# A minibinder against a NadR/Ttd14 AAA domain-containing protein

The starting design was a 70-residue minibinder that laid its first and fourth helices against a mostly helical face of its target, a NadR/Ttd14 AAA domain-containing protein.

Target sequence: MKVINLCAGPGAGKSTTAAGLFNIMKLKGFNCELVTEFAKDLTWEGRMNTLSNQLYILAKQEARLARLEGKVDYVVTDSPLLLGLVYVNERFRKAWFHNAVRGAFDLYDNVLFLLERTKPYQPVGRNQTAQEAVLLDHFIADMLKAEGHPFTRIVADESASRTIYQHVFGEPAE

Starting design: SARRRKIAATLSRAVDIIEEELDLKPSVVAQLKKKARQGSLDGVLDVIEANGLPDAIYQFVLLYFVVMSQ

Structure prediction before any mutation:
């Protein structure tokens, strides 16, 4: 089972791009699934205390992949397990947890893409969330390099899903 | 020491990212770079607080350092 991972900070369009790639692959008859973010389910349910349990979140996110092993040929995800190295709180800033994230990620045959923002954005000093998202983009890129994982940079525009398809399969999405 | 040089390199990269993405006063950038070259995490964080920079910047530097200096 090959896992196609879309990495980006929040608001970069990774969920839209993942859905687009999944749609292309389904229409072409691939045996594939879309795996979304478990932590977002907790947010919608208002389970904020559980959101701080990063070991639980890692296990639940990994289970979304594990249940598909031997059943599908491809997974498309906007929630790479490896991002657990970036979003770590103080309680889990420990070698054993970092190794658990790496070990869970390494169970699968992964392809990595980093989505680059098209830079639409807010002028001047307004939105701390946007500043944080851009800083996280740099952090994710540096983490992927330090971990020694090959990755492909993709501009997060309207063609991103088609470009990723061509990178993975060596043929146009059309 | 070799450890201090690695810490300084990691902190300097975090400051370079901040400089690239934020419109900071040149004096603030100079202070951040000085503390980063000294390998002083606490020094960098103190400059962030003293100049009233957003908490998101403080948390970014702290988290980047913890993760990337492993």
């Amino acid at each position: 089972m090959k896992v196609i991972n879309l990495c980006a900070g929040p608001g970069a369009g990774k969920s839209t791009t993942a859905a687009g790639l999944f749609n292309i692959m389904k229409l072409k008859g691939f045996n594939c699934e879309l795996v979304t973010e478990f932590a977002k389910d907790l947010t919608w349910e208002g389970r904020m205390n559980t959101l701080s349990n990063q070991l639980y979140i890692l296990a639940k996110q990994e289970a979304r992949l594990a249940r598909l092993e031997g059943k599908v040929d491809y997974v498309v995800t906007d929630s790479p397990l490896l991002l657990g190295l970036v979003y770590v709180n103080e309680r889990f800033r420990k070698a054993w947890f970092h190794n658990a994230v790496r070990g869970a990620f390494d169970l699968y045959d992964n392809v990595l893409f980093l989505l680059e923002r098209t830079k639409p954005y807010q002028p001047v000093g307004r939105n701390q969330t946007a500043q944080e998202a851009v800083l996280l983009d740099h952090f994710i890129a540096d983490m992927l390099k330090a971990e020694g994982h090959p990755f492909t940079r993709i501009v997060a525009d309207e063609s991103a899903s088609r470009t990723i398809y061509q990178h993975v399969f060596g043929e146009p999405a059309e | 020491s070799a450890r201090r040089r690695k810490i300084a390199a990691t902190l300097s990269r975090a400051v370079d990212i901040i400089e690239e993405e934020l419109d900071l006063k040149p004096s603030v950038v100079a202070q951040l770079k000085k503390k980063a070259r000294q390998g002083s995490l606490d020094g960098v964080l103190d400059v962030i607080e003293a100049n009233g920079l957003p908490d998101a910047i403080y948390q970014f530097v702290l988290l980047y350092f913890v993760v990337m200096s492993q």

Most of the interface followed the target from Gln128 to Ala146. Binder helix 1 met the target around His138, while helix 4 covered the target's hydrophobic Leu135 and Phe139 and reached its loop residue Arg93. All structures and changes in binding described here came from computation, not experiment. Each variant was built on and compared with the template, the best design up to that point.

## I18T and E20I

The variant carrying I18T and E20I was predicted to bind more weakly than the starting design. In binder helix 1, Ile18 had only grazed target Leu135, and Glu20 target His138. The variant could not be placed reliably on the target, and such marginal contacts did little to explain the loss.

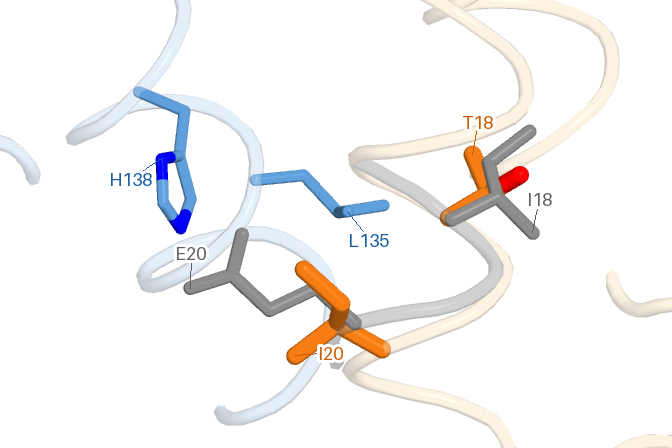
I18T and E20I overlaid on the template's pose, with old side chains gray, new ones orange and target Leu135 and His138 blue. Each close-up shows one of several predicted models, with close polar atoms joined by dashes; the description keeps to bonds found in a majority of the models.

## Y64F and V67S

With Y64F and V67S in helix 4, predicted binding was weaker. Both original residues had rested on target Phe139, and Tyr64 had hydrogen-bonded to target Asp142. No dependable pose emerged, but phenylalanine lacks the hydroxyl and serine offers little hydrophobic surface, so either mutation could have hurt.

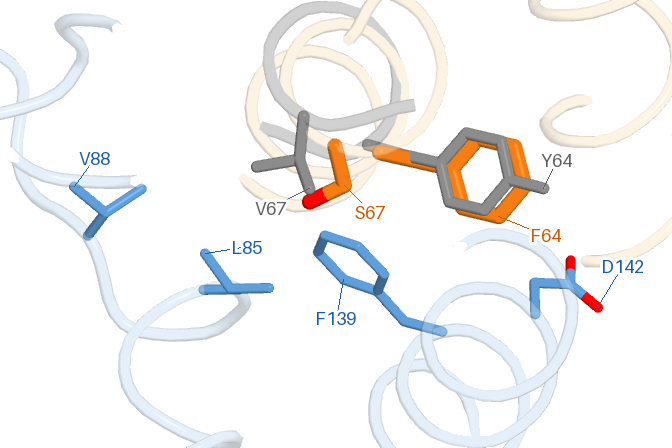
Y64F and V67S overlaid on the template's pose, near target Phe139 and Asp142.

## E21S and F60I

Combining E21S with F60I made the design less likely to bind, by the model. Binder Glu21 had lain against target Val134, Leu135 and His138, hydrogen-bonding to the histidine, while binder Phe60 covered Leu135. The smaller replacements may have fallen short of those partners, though their placement was uncertain.

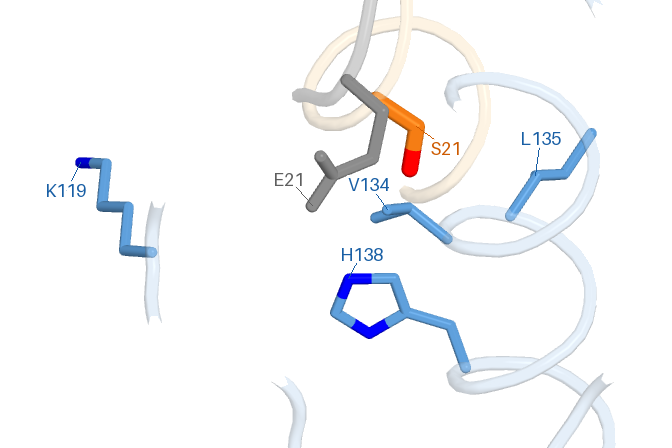
E21S with target Val134, Leu135 and His138.

## R13N and F60M

Predicted binding weakened with R13N and F60M. Binder Arg13 had formed a salt bridge from helix 1 to target Asp142, which neutral asparagine cannot reproduce. Methionine put a flexible chain in place of the ring that had met target Leu135. The new contacts could not be assigned with confidence.

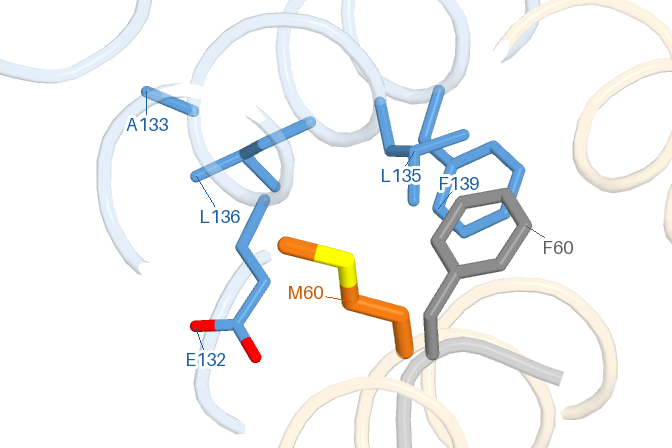
F60M with target Glu132, Leu135, Leu136 and Phe139.

## P54V and Y64N

The P54V and Y64N variant was predicted to bind more weakly. Binder Pro54, in the loop before helix 4, had touched target Gln128, and binder Tyr64 had spanned target Phe139 and Asp142. Losing the proline's rigidity or the tyrosine's broad ring might have been responsible, but the pose was too doubtful to say.

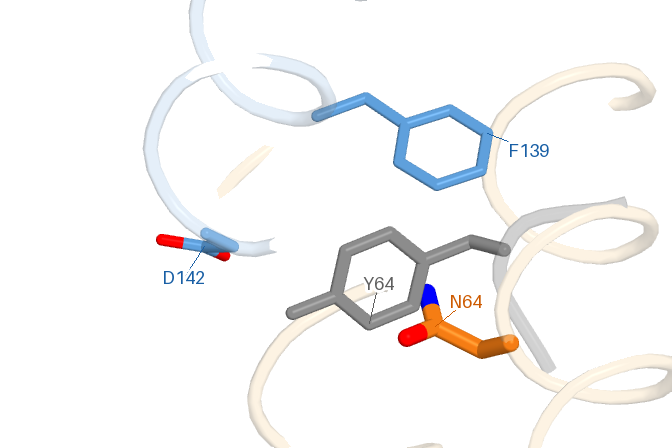
Y64N overlaid on the template's pose, beside target Phe139 and Asp142.

## E20D and F60R

By the model, E20D with F60R was less likely to bind, and its position on the target was unresolved. Aspartate kept the charge of binder Glu20, at the fringe of target His138. Arginine brought a charge to where binder Phe60 had met target Leu135, plausibly the greater disturbance, although it was not tested alone.

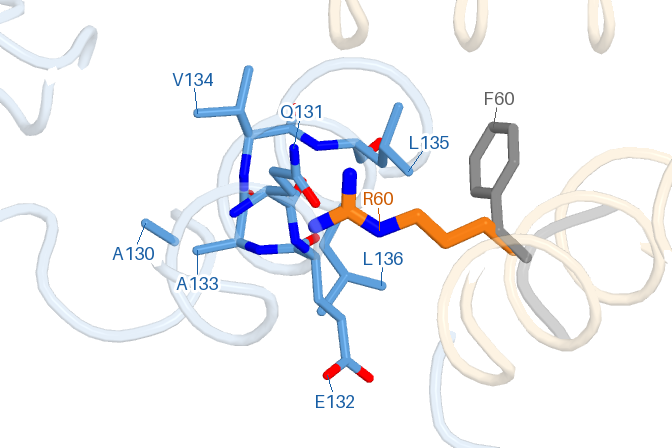
F60R overlaid on the template's pose, along target residues Ala130 to Leu136.

## L63F and M68A

Together, L63F and M68A gave weaker predicted binding. Binder Leu63 had leaned on target Phe139, and binder Met68 had stretched across target Phe139, Asp142, Met143 and Ala146. Alanine could hardly cover that patch, and the larger ring at 63 may have fitted poorly, though no trustworthy pose confirmed either idea.

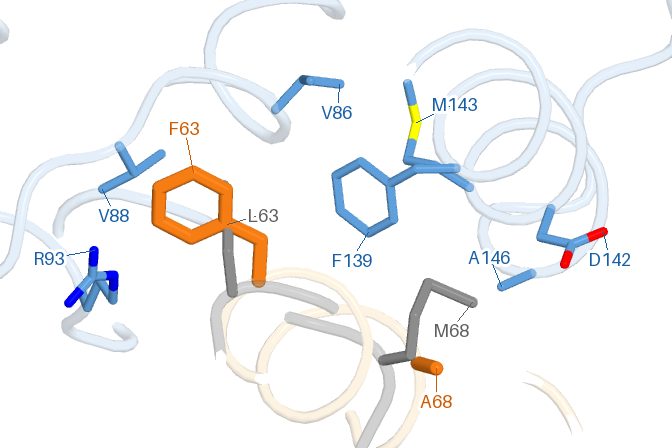
L63F and M68A with target Val88, Arg93, Phe139, Met143 and Ala146.

## E20V and P54K

The pairing of E20V and P54K was predicted to bind more weakly. Both binder positions were peripheral, with Glu20 brushing target His138 and Pro54 sitting against target Gln128. The variant had no well-defined placement, and the old contacts offered no clear cause.

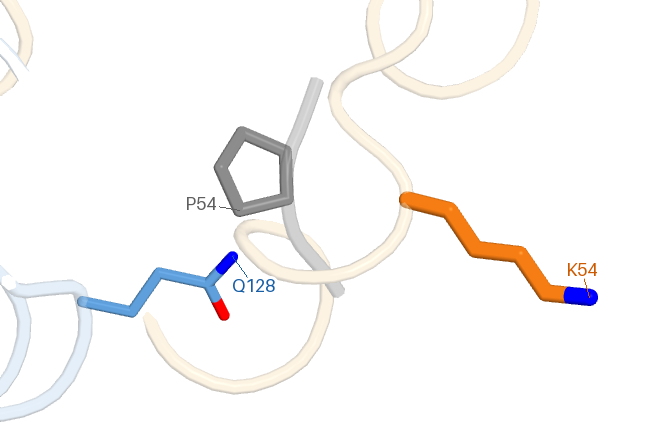
P54K overlaid on the template's pose, next to target Gln128.

## P54Y and Y64M

Introducing P54Y and Y64M weakened predicted binding and left the pose uncertain. Methionine is hydrophobic enough for target Phe139 but cannot replace the tyrosine's hydrogen bond to target Asp142. The binder also lost its loop proline beside target Gln128, so the cost could have come from either site.

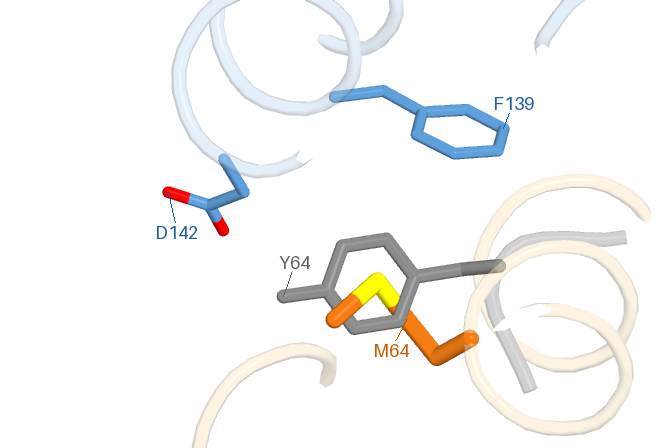
Y64M overlaid on the template's pose, with target Phe139 and Asp142.

## I17Q and Y64I

With I17Q and Y64I, the model rated the design less likely to bind. Binder Ile17 had offered a nonpolar surface to target His138, and binder Tyr64 had engaged target Phe139 and Asp142. Polar glutamine and shorter isoleucine were probably poor substitutes, though neither could be located reliably. The starting design remained the template.

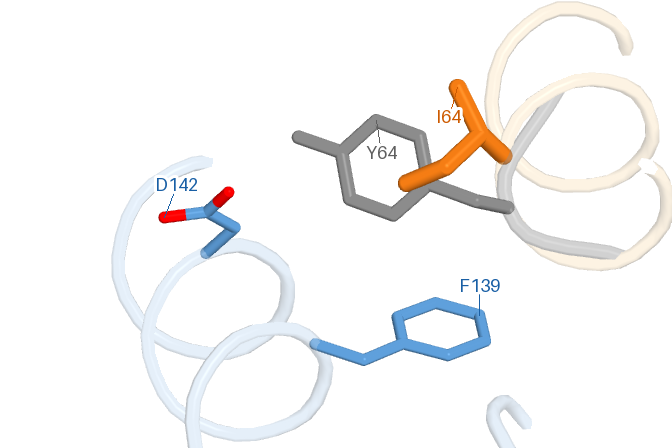
Y64I overlaid on the template's pose, near target Phe139 and Asp142.

## L63N and V67L

The variant with L63N and V67L in helix 4 was predicted to bind far more tightly. Binder Leu63 and Val67 had each contacted only target Phe139. Asn63 kept that contact and engaged the target's loop, hydrogen-bonding to Arg93 and the backbone of Val88. Leu67 extended beyond Phe139 to target Leu85, His98 and Met143. Elsewhere, binder Gln59 gained a hydrogen bond to target Arg93, and binder Ile17 reached target Leu135.

The amide apparently suited the loop's polar groups, while the longer leucine filled a largely hydrophobic space. Their separate shares were unknown, and both passed into the new template.

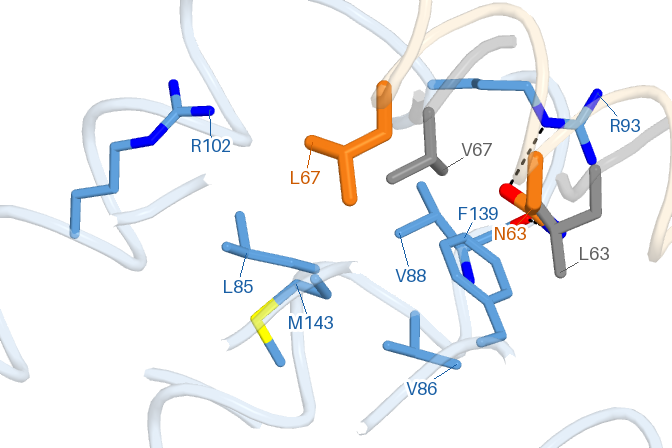
L63N and V67L with target Leu85, Val88, Arg93, Phe139 and Met143.

## L62K and N63L

Adding L62K and the reversion N63L made predicted binding weaker than the new template's. Binder Lys62 traded the leucine's contact with target Arg93 for a salt bridge to target Glu90. Binder Leu63 still touched target Arg93 and Phe139, but the asparagine's hydrogen bonds were gone, as was the one from binder Gln59. The salt bridge seemingly did not make up for that network.

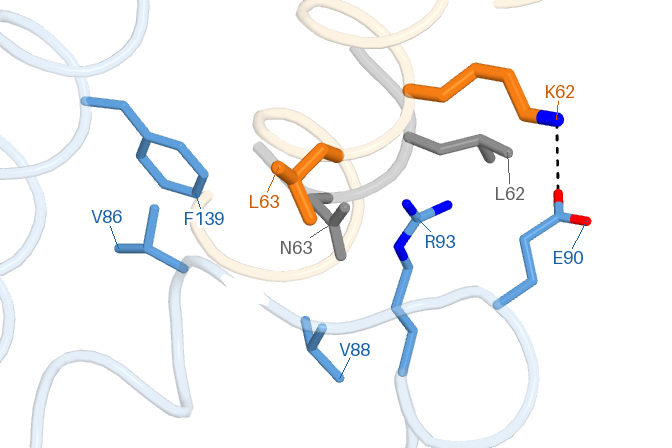
L62K and N63L with target Val88, Glu90, Arg93 and Phe139.

## E20K and E21D

In helix 1, E20K and E21D left the design less likely to bind, by the model. Binder Lys20 made fuller contact with target His138, and Asp21 kept the hydrogen bond to it. However, the shorter acid lost a salt bridge that Glu21 had made to target Arg126 in this template. Farther away, binder Met68 came off target Phe139 and Met143, suggesting that the binder's seating had shifted.

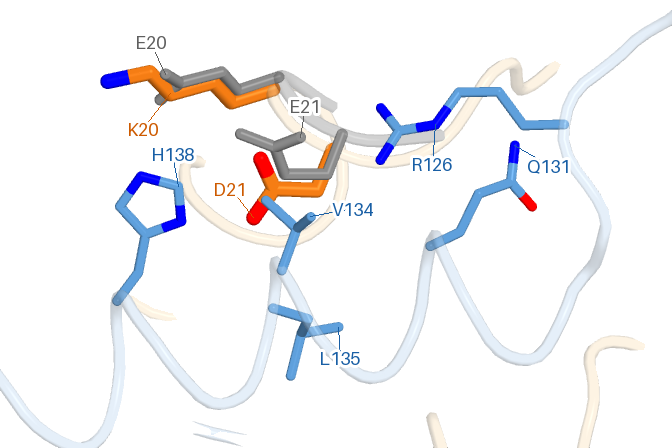
E20K and E21D with target Arg126, Val134, Leu135 and His138.

## I18L and A56F

Predicted binding was stronger with I18L and A56F. Binder Leu18 settled onto target Leu135, which isoleucine had only skimmed. Early in helix 4, Ala56 had touched just target Glu132, whereas Phe56 also spread over target Gln128, Gln131 and Leu135. Binder Leu22 gained contact with Leu135 too. Fuller burial of that leucine was a likely reason for the gain, and both mutations joined the template.

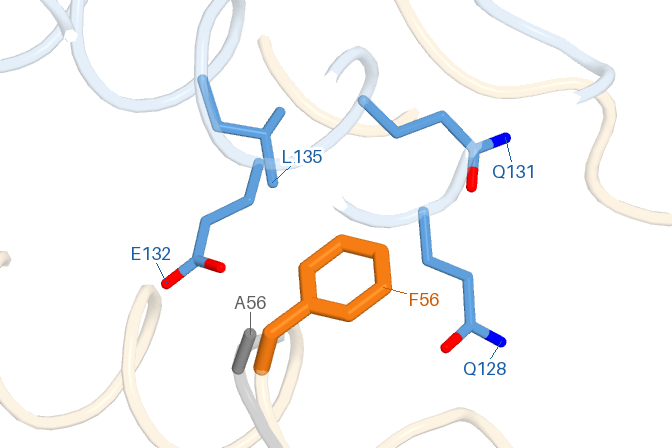
A56F with target Gln128, Gln131, Glu132 and Leu135.

## F56R and N63F

The F56R and N63F variant was predicted to bind far more weakly. Binder Arg56 made a hydrogen bond to target Gln128 and a salt bridge to target Glu132, but gave up Gln131 and Leu135. Binder Ile17 and Leu22 also lost Leu135. Binder Phe63 lay against target Arg93 and Phe139 without the asparagine's hydrogen bonds, and binder Gln59 lost its bond to Arg93. The new polar contacts apparently could not offset damage to both regions.

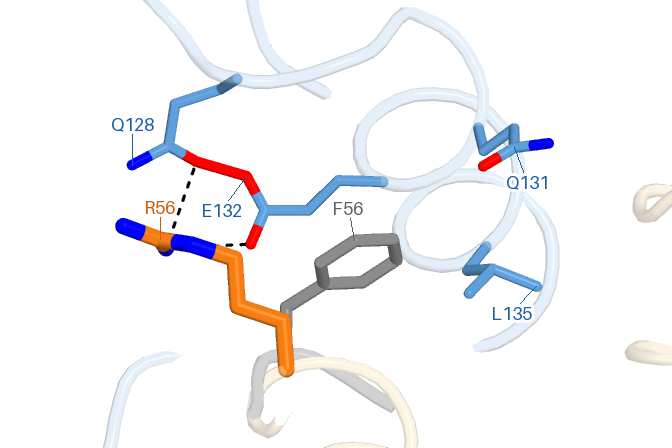
F56R with target Gln128, Gln131, Glu132 and Leu135.

## I17R and F56K

With I17R and F56K, the design was much less likely to bind, by the model. Binder Ile17 and Phe56 had both helped enclose target Leu135, and Ile17 had also met target His138. No convincing pose was found, but charged side chains would be expected to shield a leucine poorly.

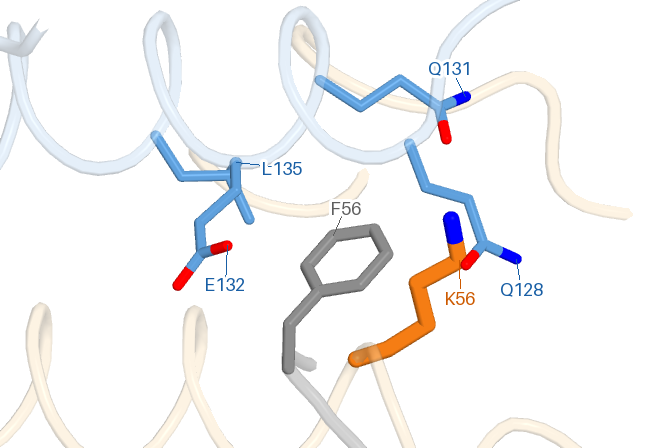
F56K overlaid on the template's pose, with target Gln128, Gln131, Glu132 and Leu135.

## The final design and what the predictions favored

The best design carried I18L, A56F, L63N and V67L. It was predicted to bind far more tightly than the start, with a confidently modelled interface.

Final design: SARRRKIAATLSRAVDILEEELDLKPSVVAQLKKKARQGSLDGVLDVIEANGLPDFIYQFVLNYFVLMSQ

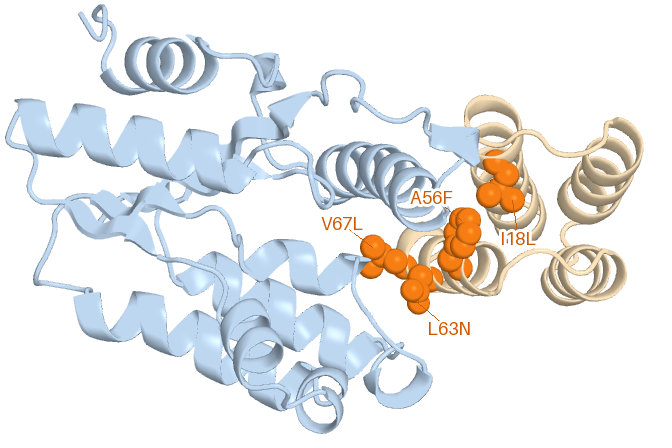
The final complex, with the target pale blue, the binder pale orange and the I18L, A56F, L63N and V67L side chains as orange spheres.

Because mutations came in pairs, preferences at single positions remained inferences. The predictions favored hydrophobic cover for target Leu135, supplied by binder Ile17, Leu18, Leu22, Phe56 and Phe60. Around target Phe139, they favored binder Tyr64 and the sizeable nonpolar side chains of Leu67 and Met68.

At the target's Val88 and Arg93 loop, they preferred hydrogen-bonding amides, with binder Asn63 supported by Gln59. Other polar links joined binder Arg13 and Tyr64 to target Asp142, binder Glu21 to target His138, and binder Gln70 to target His98 and Arg102.

The changes to avoid, by these predictions, were positive charges at binder positions 17, 56 and 60, a hydrophobic residue at 63, smaller side chains at 13, 21, 67 and 68, and replacement of Pro54 or Tyr64.